Q: How does a nanobody grip a surface where oily side chains lie among serines, glycines and aspartates? That is the problem at this site on the cell envelope biogenesis protein OmpA, from Pseudomonadota.

The target is: MTNTGFTTCIPLARNGAAILLAAGMLLAPAAQADWYFGAKTGPMMIDVGGFDDPTNVGVLVGHEWGVVAGDIGVEAELTRTLDDGEFAGQDVKVDTQGLYAAFRTAGPVYLIGKAGVVRNEVEVGSSSGSDTGTALGAGVGFSIGIAQFELEYTRIDDDIDFLSLGLRF

The starting nanobody is: QVQLVESGGGLVQAGGSLRLSCAASGSISRIVGMGWYRQAPGKQRELVATIANDGNTDYADSVKGRFTISRDNAKNTVYLQMNSLKPEDTAVYYCRHLLFDDNKLKFYWGQGTQVTVSS

Predicted complex (target, then binder):
């Protein structure tokens, strides 16, 4: 009988960060009108055949200002591979850290444009490489209550396309 | 820059054998994997066989048991041994190397080599 009380800490440490992140996103409306938080998920598509693309999950935070045609802002994004891709039996992971200038048009349905710099790390099996490059993104979003649903397509460093579905608050 | 040169293609009778070679030259950093693809006239390019850096191989169902992929890491060369060839194997065969070049993941294709299997 080994009821020592540390068992919940270990699962909560790994899953607790995800739960706290989700709770933080749901409670983030206490953030100022100019700040927003979000999460996104989708495939990281590497631009040649023979890959099973990894699926990434990420979080973002940004600050935006109203302008005549919508909102302009700065957005930081981190993504990590949740479901590995595959090449020739080797696991493929893509982790990203990005900083974007973002523009969103006005209205309950809106267009999204982003440009920025992204540090990416690509792992294939035991080999890896990291680089920093430019990224361009475009998308559409729509608002339902306090939540904004966003579908985005981001080209990272000319080699990787990230198709993502996200929520922003 | 990396260049890939295929060799070993040609005309062979059904039931015969060919061995393709693909040598990589240039600024080769870290090879992650190598493979062979083929494209028959009027069809899309398809995977034939791959070999990963750890030696794992994978084959298309249509070539299992007949084709064998192998590599020589000292020469940065991948081979495709093709036995029991059928007319349906007629295609241009391309090699591809996946590697990290200057910390970026890159794919390099060869120019292709024609394999023709006559009945």
């Amino acid at each position: 009988m080994t009821n020592t009380g540390f068992t919940t800490c270990i699962p909560l440490a790994r899953n607790g960060a995800a739960i706290l992140l989700a709770a933080g996103m749901l409670l983030a409306p206490a953030a100022q009108a100019d700040w927003y938080f979000g999460a996104k998920t989708g495939p990281m598509m590497i631009d040649v055949g023979g890959f099973d693309d990894p699926t990434n999950v990420g979080v973002l935070v940004g600050h935006e200002w109203g302008v005549v045609a919508g909102d302009i802002g700065v957005e930081a994004e981190l993504t990590r591979t949740l479901d590995d891709g595959e090449f020739a039996g080797q696991d493929v992971k893509v982790d990203t850290q990005g900083l974007y200038a973002a523009f969103r048009t006005a209205g309950p349905v809106y267009l999204i444009g982003k440009a920025g710099v992204v540090r990416n790390e690509v792992e294939v099996g035991s080999s890896s490489g990291s680089d920093t490059g430019t990224a361009l993104g475009a998308g559409v979003g729509f608002s339902i209550g306090i939540a904004q649903f966003e579908l985005e397509y981001t080209r990272i460093d000319d080699d990787i396309d990230f198709l993502s579905l996200g929520l922003r608050f | 820059q990396v260049q890939l040169v295929e060799s070993g293609g040609g005309l062979v009778q059904a039931g015969g054998s060919l061995r393709l070679s693909c040598a990589a030259s240039g600024s080769i950093s870290r090879i992650v994997g190598m493979g062979w693809y083929r494209q028959a006239p009027g069809k899309q390019r398809e995977l034939v066989a791959t070999i990963a850096n750890d030696g794992n191989t994978d084959y298309a169902d249509s070539v299992k048991g007949r084709f064998t992929i192998s590599r020589d890491n000292a020469k940065n060369t991948v081979y495709l041994q093709m036995n029991s060839l059928k007319p349906e194997d007629t295609a241009v065969y391309y090699c591809r190397h996946l590697l990290f070049d200057d910390n970026k993941l890159k794919f390099y294709w060869g120019q292709g080599t024609q394999v023709t299997v006559s009945s």

A: It has to cover nonpolar patches without cutting polar groups off from their partners. Every structure and outcome here is computed, with no experiment behind it. Numbering runs sequentially along each chain, not by an antibody scheme, and all substitutions are in the binder.

Q: With methionine in place of Leu98 and tyrosine in place of Lys104, is predicted binding tighter or looser than at the start?

A: Looser. Leu98 rests against the target's Phe51 and Phe87, while Lys104 forms salt bridges with its Asp131 and Asp157. Tyrosine lacks that charge and methionine is more flexible than leucine. Either could matter, but the mutant cannot be placed reliably.

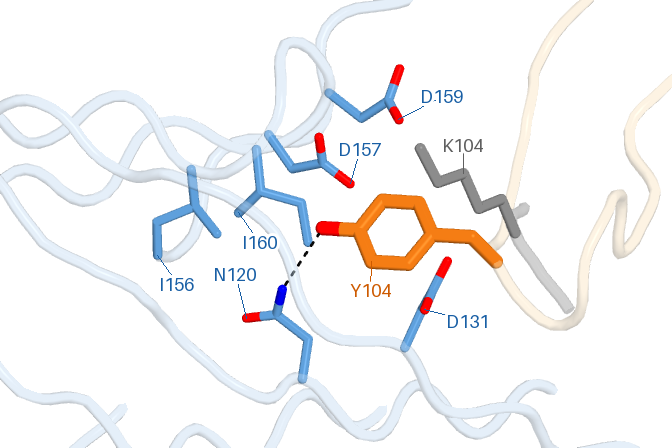
Tyrosine (orange) in place of Lys104 (gray), with target residues in blue, including Asp131 and Asp157. Only one of the repeated predictions is pictured each time, with dashes for its possible hydrogen bonds; only those that persist from model to model count as bonds in the text.

Q: Tyrosine in place of Arg30, valine in place of Asn103: keep or toss?

A: Toss; predicted binding worsens. In CDR1, Arg30 hydrogen-bonds to the backbone of target Ser128, and in CDR3, Asn103 grazes target Gly129 and Ser130. The mutant's position is uncertain, so the cause stays open.

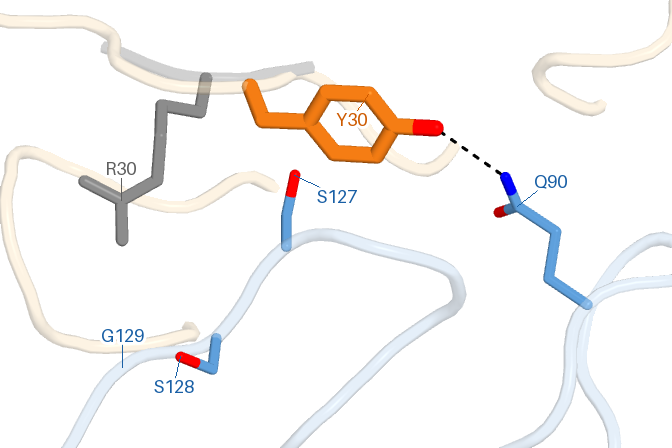
Tyrosine in place of Arg30, with target Ser127, Ser128 and Gly129.

Q: Will the target be bound less tightly with leucine in place of Arg30 and alanine in place of Val32?

A: Yes, less tightly, by prediction. Leucine's side chain cannot hydrogen-bond, and alanine has less surface than valine to lay against target Val124. With no dependable binding geometry, neither can be singled out.

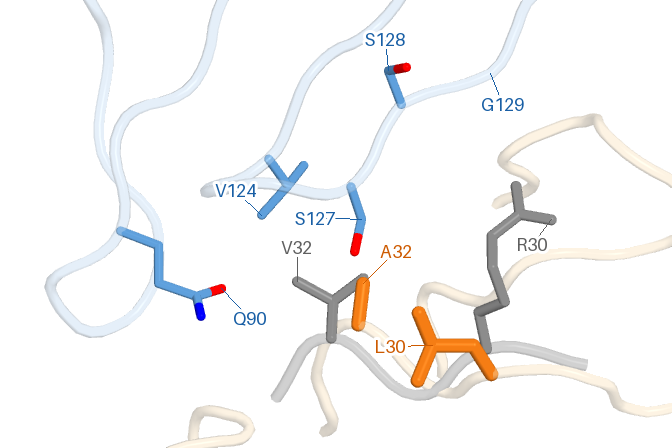
Leucine in place of Arg30 and alanine in place of Val32, with target Val124 and Ser128.

Q: Is a mutant with glutamate in place of both Leu105 and Phe107 a tighter or looser binder?

A: Much looser, as modelled. Together these CDR3 residues cover the target's Val48, Phe51, Val122 and Val124. No trustworthy arrangement emerges, plausibly because burying carboxylates against hydrocarbon strips their water and offers nothing in return.

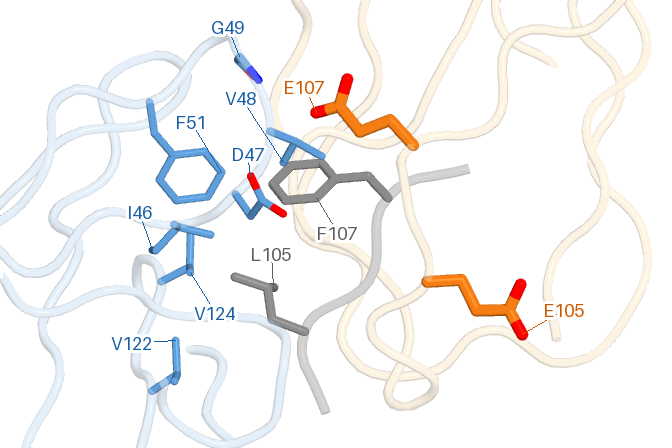
Glutamate in place of Leu105 and Phe107, overlaid on the earlier design's pose, with target Val48, Phe51, Val122 and Val124.

Q: Keep or toss tyrosine in place of Gly33 with phenylalanine in place of Leu105?

A: Toss; binding is expected to weaken. Gly33 sits just within reach of target Phe87, and Leu105 already meets target Phe51, Val122 and Val124. Either new ring might crowd the interface, though the mutant's placement is too doubtful to tell.

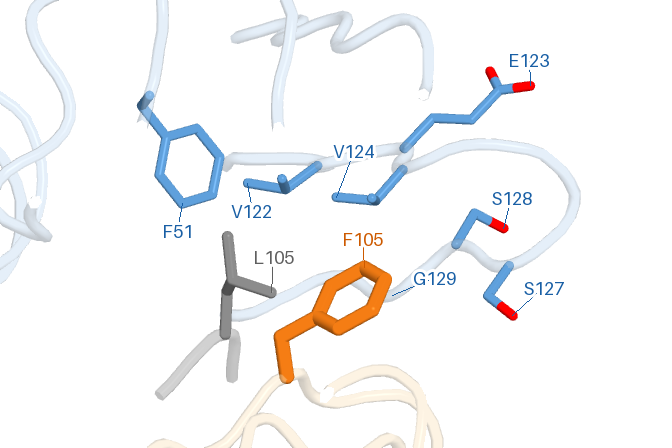
Phenylalanine in place of Leu105, with target Phe51, Val122 and Val124.

Q: Does the grip loosen with phenylalanine in place of Ala52 and histidine in place of Phe107?

A: No, it is predicted to tighten, and this mutant becomes the running best. In CDR2, Phe52 retains alanine's contacts with target Ala88 and Gln90 and also reaches Phe87. His107 stays on target Val48 but gives up Phe51. The binder's Asn53 trades a backbone hydrogen bond with target Gln90 for a hydrogen bond to Ser127, while its Val32 and Thr50 settle against target Ser127 and Ala88, respectively. Fuller nonpolar packing is a plausible reason, but the substitutions arrive together.

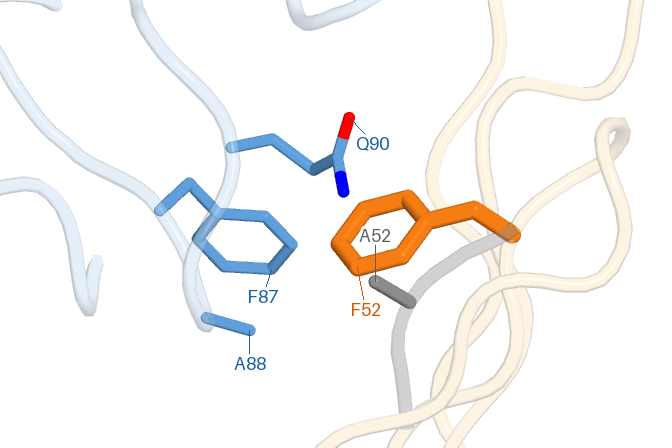
Phenylalanine in place of Ala52, with target Phe87, Ala88 and Gln90.

Q: Relative to the running best, is serine in place of both Arg30 and Asp54 tighter or looser?

A: Far looser, in the prediction. Arg30 bonds to the backbone of target Ser128, while Asp54 only skims target Gln90 and Ser126. The mutant has no well-defined placement, and those modest contacts do not explain so large a drop.

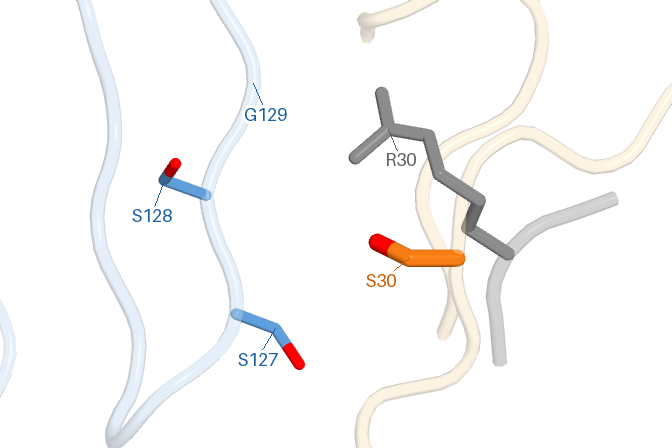
Serine in place of Arg30, with target Ser127, Ser128 and Gly129.

Q: Threonine in place of Leu98, tryptophan in place of Phe100: keep or toss?

A: Toss; computed binding worsens. Thr98 holds on to target Phe87 but loses Phe51. Trp100 still lies over target Val122, Ser128 and Gly129, and hydrogen-bonds to Ser127. The binder's His107 gains a bond to the backbone of target Gly49, but its Leu105 leaves target Val124. The new polar contacts may not repay the lost nonpolar packing.

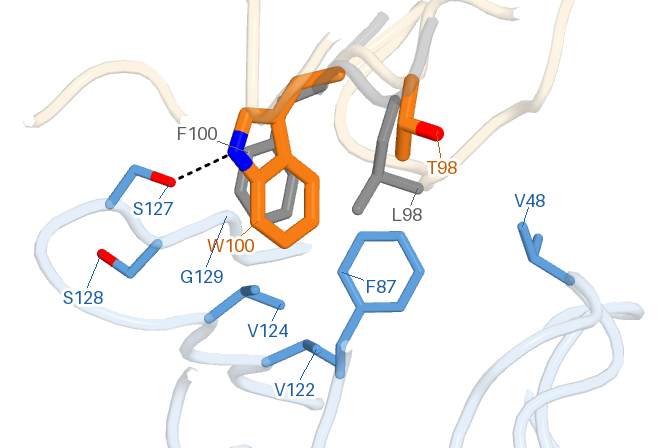
Threonine in place of Leu98 and tryptophan in place of Phe100, with target Phe87, Val122 and Ser127.

Q: Is the target held less tightly with asparagine in place of Arg30 and tyrosine in place of Asp58?

A: No, more tightly, as modelled, so both substitutions pass into the running best. Asn30 has no lasting target contact, which shows that arginine's hydrogen bond is dispensable here. Tyr58 in CDR2 leans on target Ala88 as aspartate does, and a ring may suit that methyl group better than a charge. Still, the binder's Lys104 loses a salt bridge to target Asp158 and some packing disappears, so contacts alone do not explain the gain.

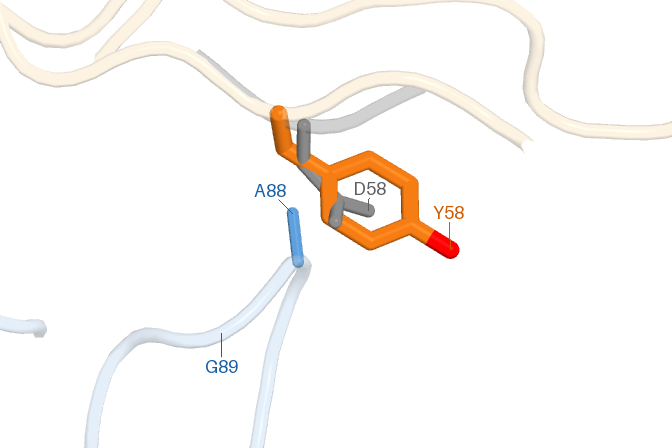
Tyrosine in place of Asp58, with target Ala88 and Gly89.

Q: Tighter or looser with alanine in place of Gly33 and aspartate in place of Asn53?

A: Neither; predicted affinity roughly matches the running best, which stays. Ala33 brushes target Phe87, and the binder's Thr50 now presses against that ring. Asp53 loses the hydrogen bond to target Ser127, so that bond is either worth little or compensated.

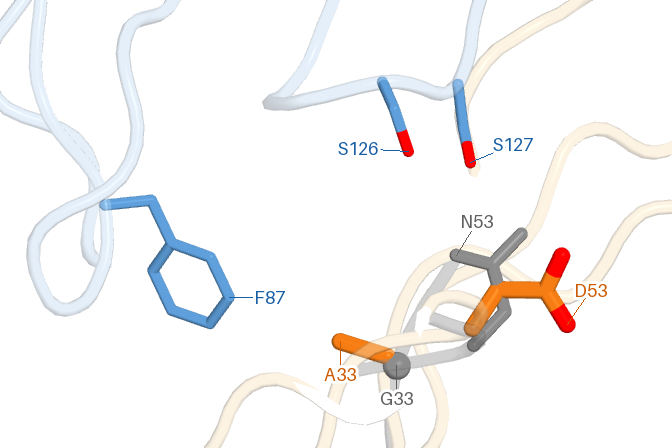
Alanine in place of Gly33 and aspartate in place of Asn53, with target Phe87 and Ser127.

Q: Keep or toss methionine in place of Ile31 with serine in place of Phe52?

A: Toss; predicted binding falls sharply. Position 31 is marginal to target Ser127 with either side chain. Ser52 keeps target Gln90 but loses Phe87 and Ala88, and the binder's Tyr58 leaves Ala88 too. Losing the ring is the likelier cause, although it is not isolated.

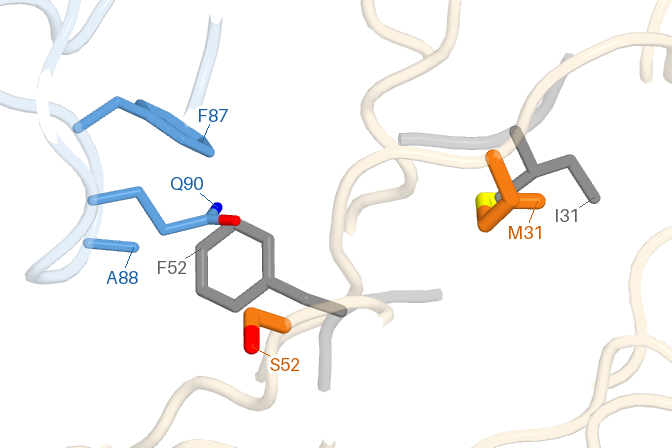
Methionine in place of Ile31 and serine in place of Phe52, with target Phe87, Ala88 and Gln90.

Q: Will binding weaken with arginine in place of Met34 and aspartate in place of Asn53?

A: No, it is expected to be about equal, and the running best stands. Neither residue at position 34 engages the target, while the binder's Leu47 picks up target Ala88. Asp53 again forfeits the bond to target Ser127 with no net cost, suggesting that bond matters little.

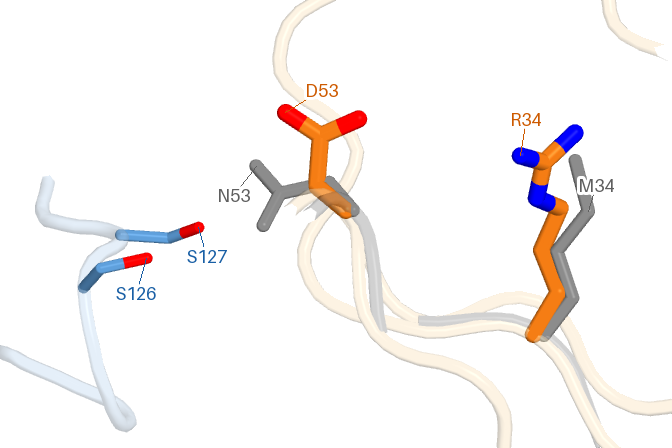
Arginine in place of Met34 and aspartate in place of Asn53, with target Ser126 and Ser127.

Q: Does tyrosine in place of Arg96, with proline in place of Phe100, make a tighter or looser binder?

A: A far looser one, by prediction. Tyr96 lies against target Phe87 and drops arginine's bond to the Gly49 backbone, which the binder's Tyr37 takes over. Pro100 abandons the target's Val122, Ser127, Ser128 and Gly129. Proline may also reshape CDR3, since the binder's Leu98 and Leu105 lose packing as well.

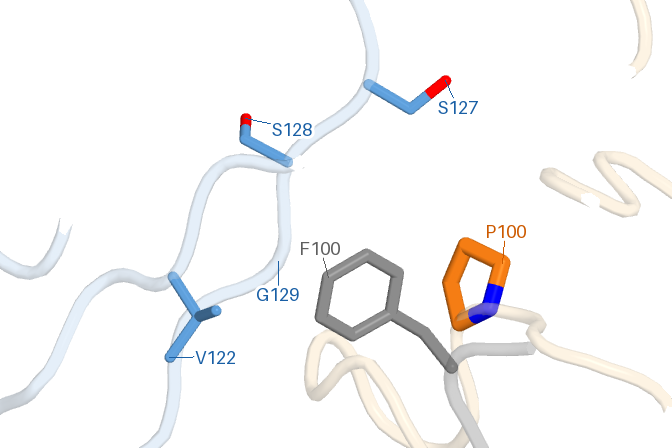
Proline in place of Phe100, with target Val122, Ser127, Ser128 and Gly129.

Q: Valine in place of Ile31, tyrosine in place of Asn103: keep or toss?

A: Toss; modelled binding worsens. Val31, like isoleucine, hardly reaches target Ser127, and the binder's Asn53 loses its bond there. Asn103 sits against target Ser130 and Asp131, whereas Tyr103 meets only Asp131. A compact polar group may fit this spot better.

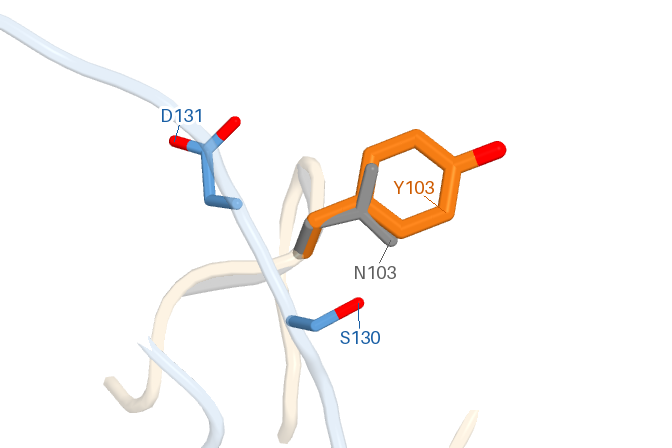
Tyrosine in place of Asn103, with target Ser130 and Asp131.

Q: Is binding less tight with serine in place of Thr50 and glutamate in place of Asp102?

A: Yes, less tight, as computed. Position 50 loses a faint contact with target Phe87, and position 102 one with target Asp131. The binder's Leu47 and Arg96 actually gain packing, so the contacts offer no clear explanation.

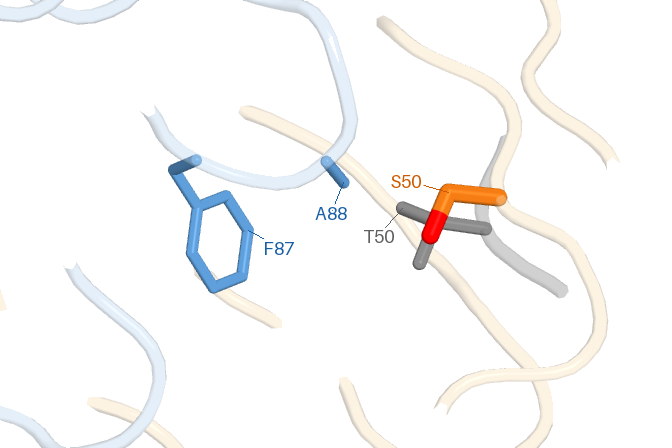
Serine in place of Thr50, with target Phe87 and Ala88.

Q: Which design is best overall?

A: The one carrying Asn30, Phe52, Tyr58 and His107. It is predicted to bind far better than the start, with moderate confidence in its interface.

Its sequence is: QVQLVESGGGLVQAGGSLRLSCAASGSISNIVGMGWYRQAPGKQRELVATIFNDGNTYYADSVKGRFTISRDNAKNTVYLQMNSLKPEDTAVYYCRHLLFDDNKLKHYWGQGTQVTVSS

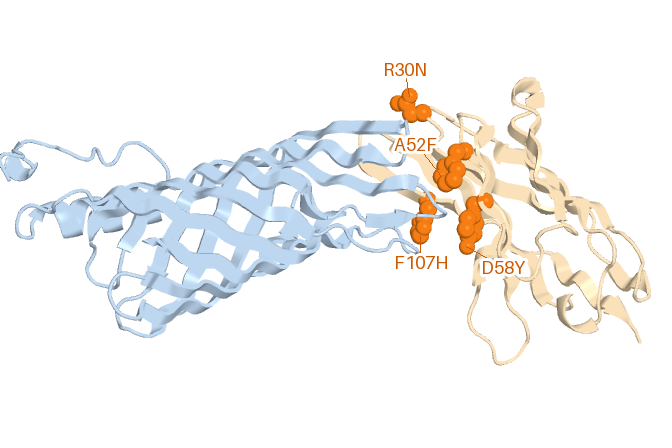
The final complex, with the target pale blue, the binder pale orange and side chains that differ from the start as orange spheres.

Q: What does this target want from a binder?

A: The predictions favor nonpolar cover with a polar edge, though paired substitutions make each assignment an inference. In CDR2, that means aromatic rings at 52 and 58, against the target stretch from Phe87 to Gln90. In CDR3, it means leucines at 98 and 105 on target Val48 and Phe51, with Phe100 across target Val122 and Ser127 to Gly129. The binder's Val32 covers target Val124, and histidine serves at 107.

At the edge, the favored design keeps Arg96 for the backbone of target Gly49, compact Asn103 beside target Ser130, and positive Lys104 for target Asp157. Position 53 accepts asparagine or aspartate, and 30 needs no direct contact, although most replacements there fare poorly. The predictions argue against charges on the oily patch, a small side chain at 52, proline at 100, and added bulk at 33 and 105 together.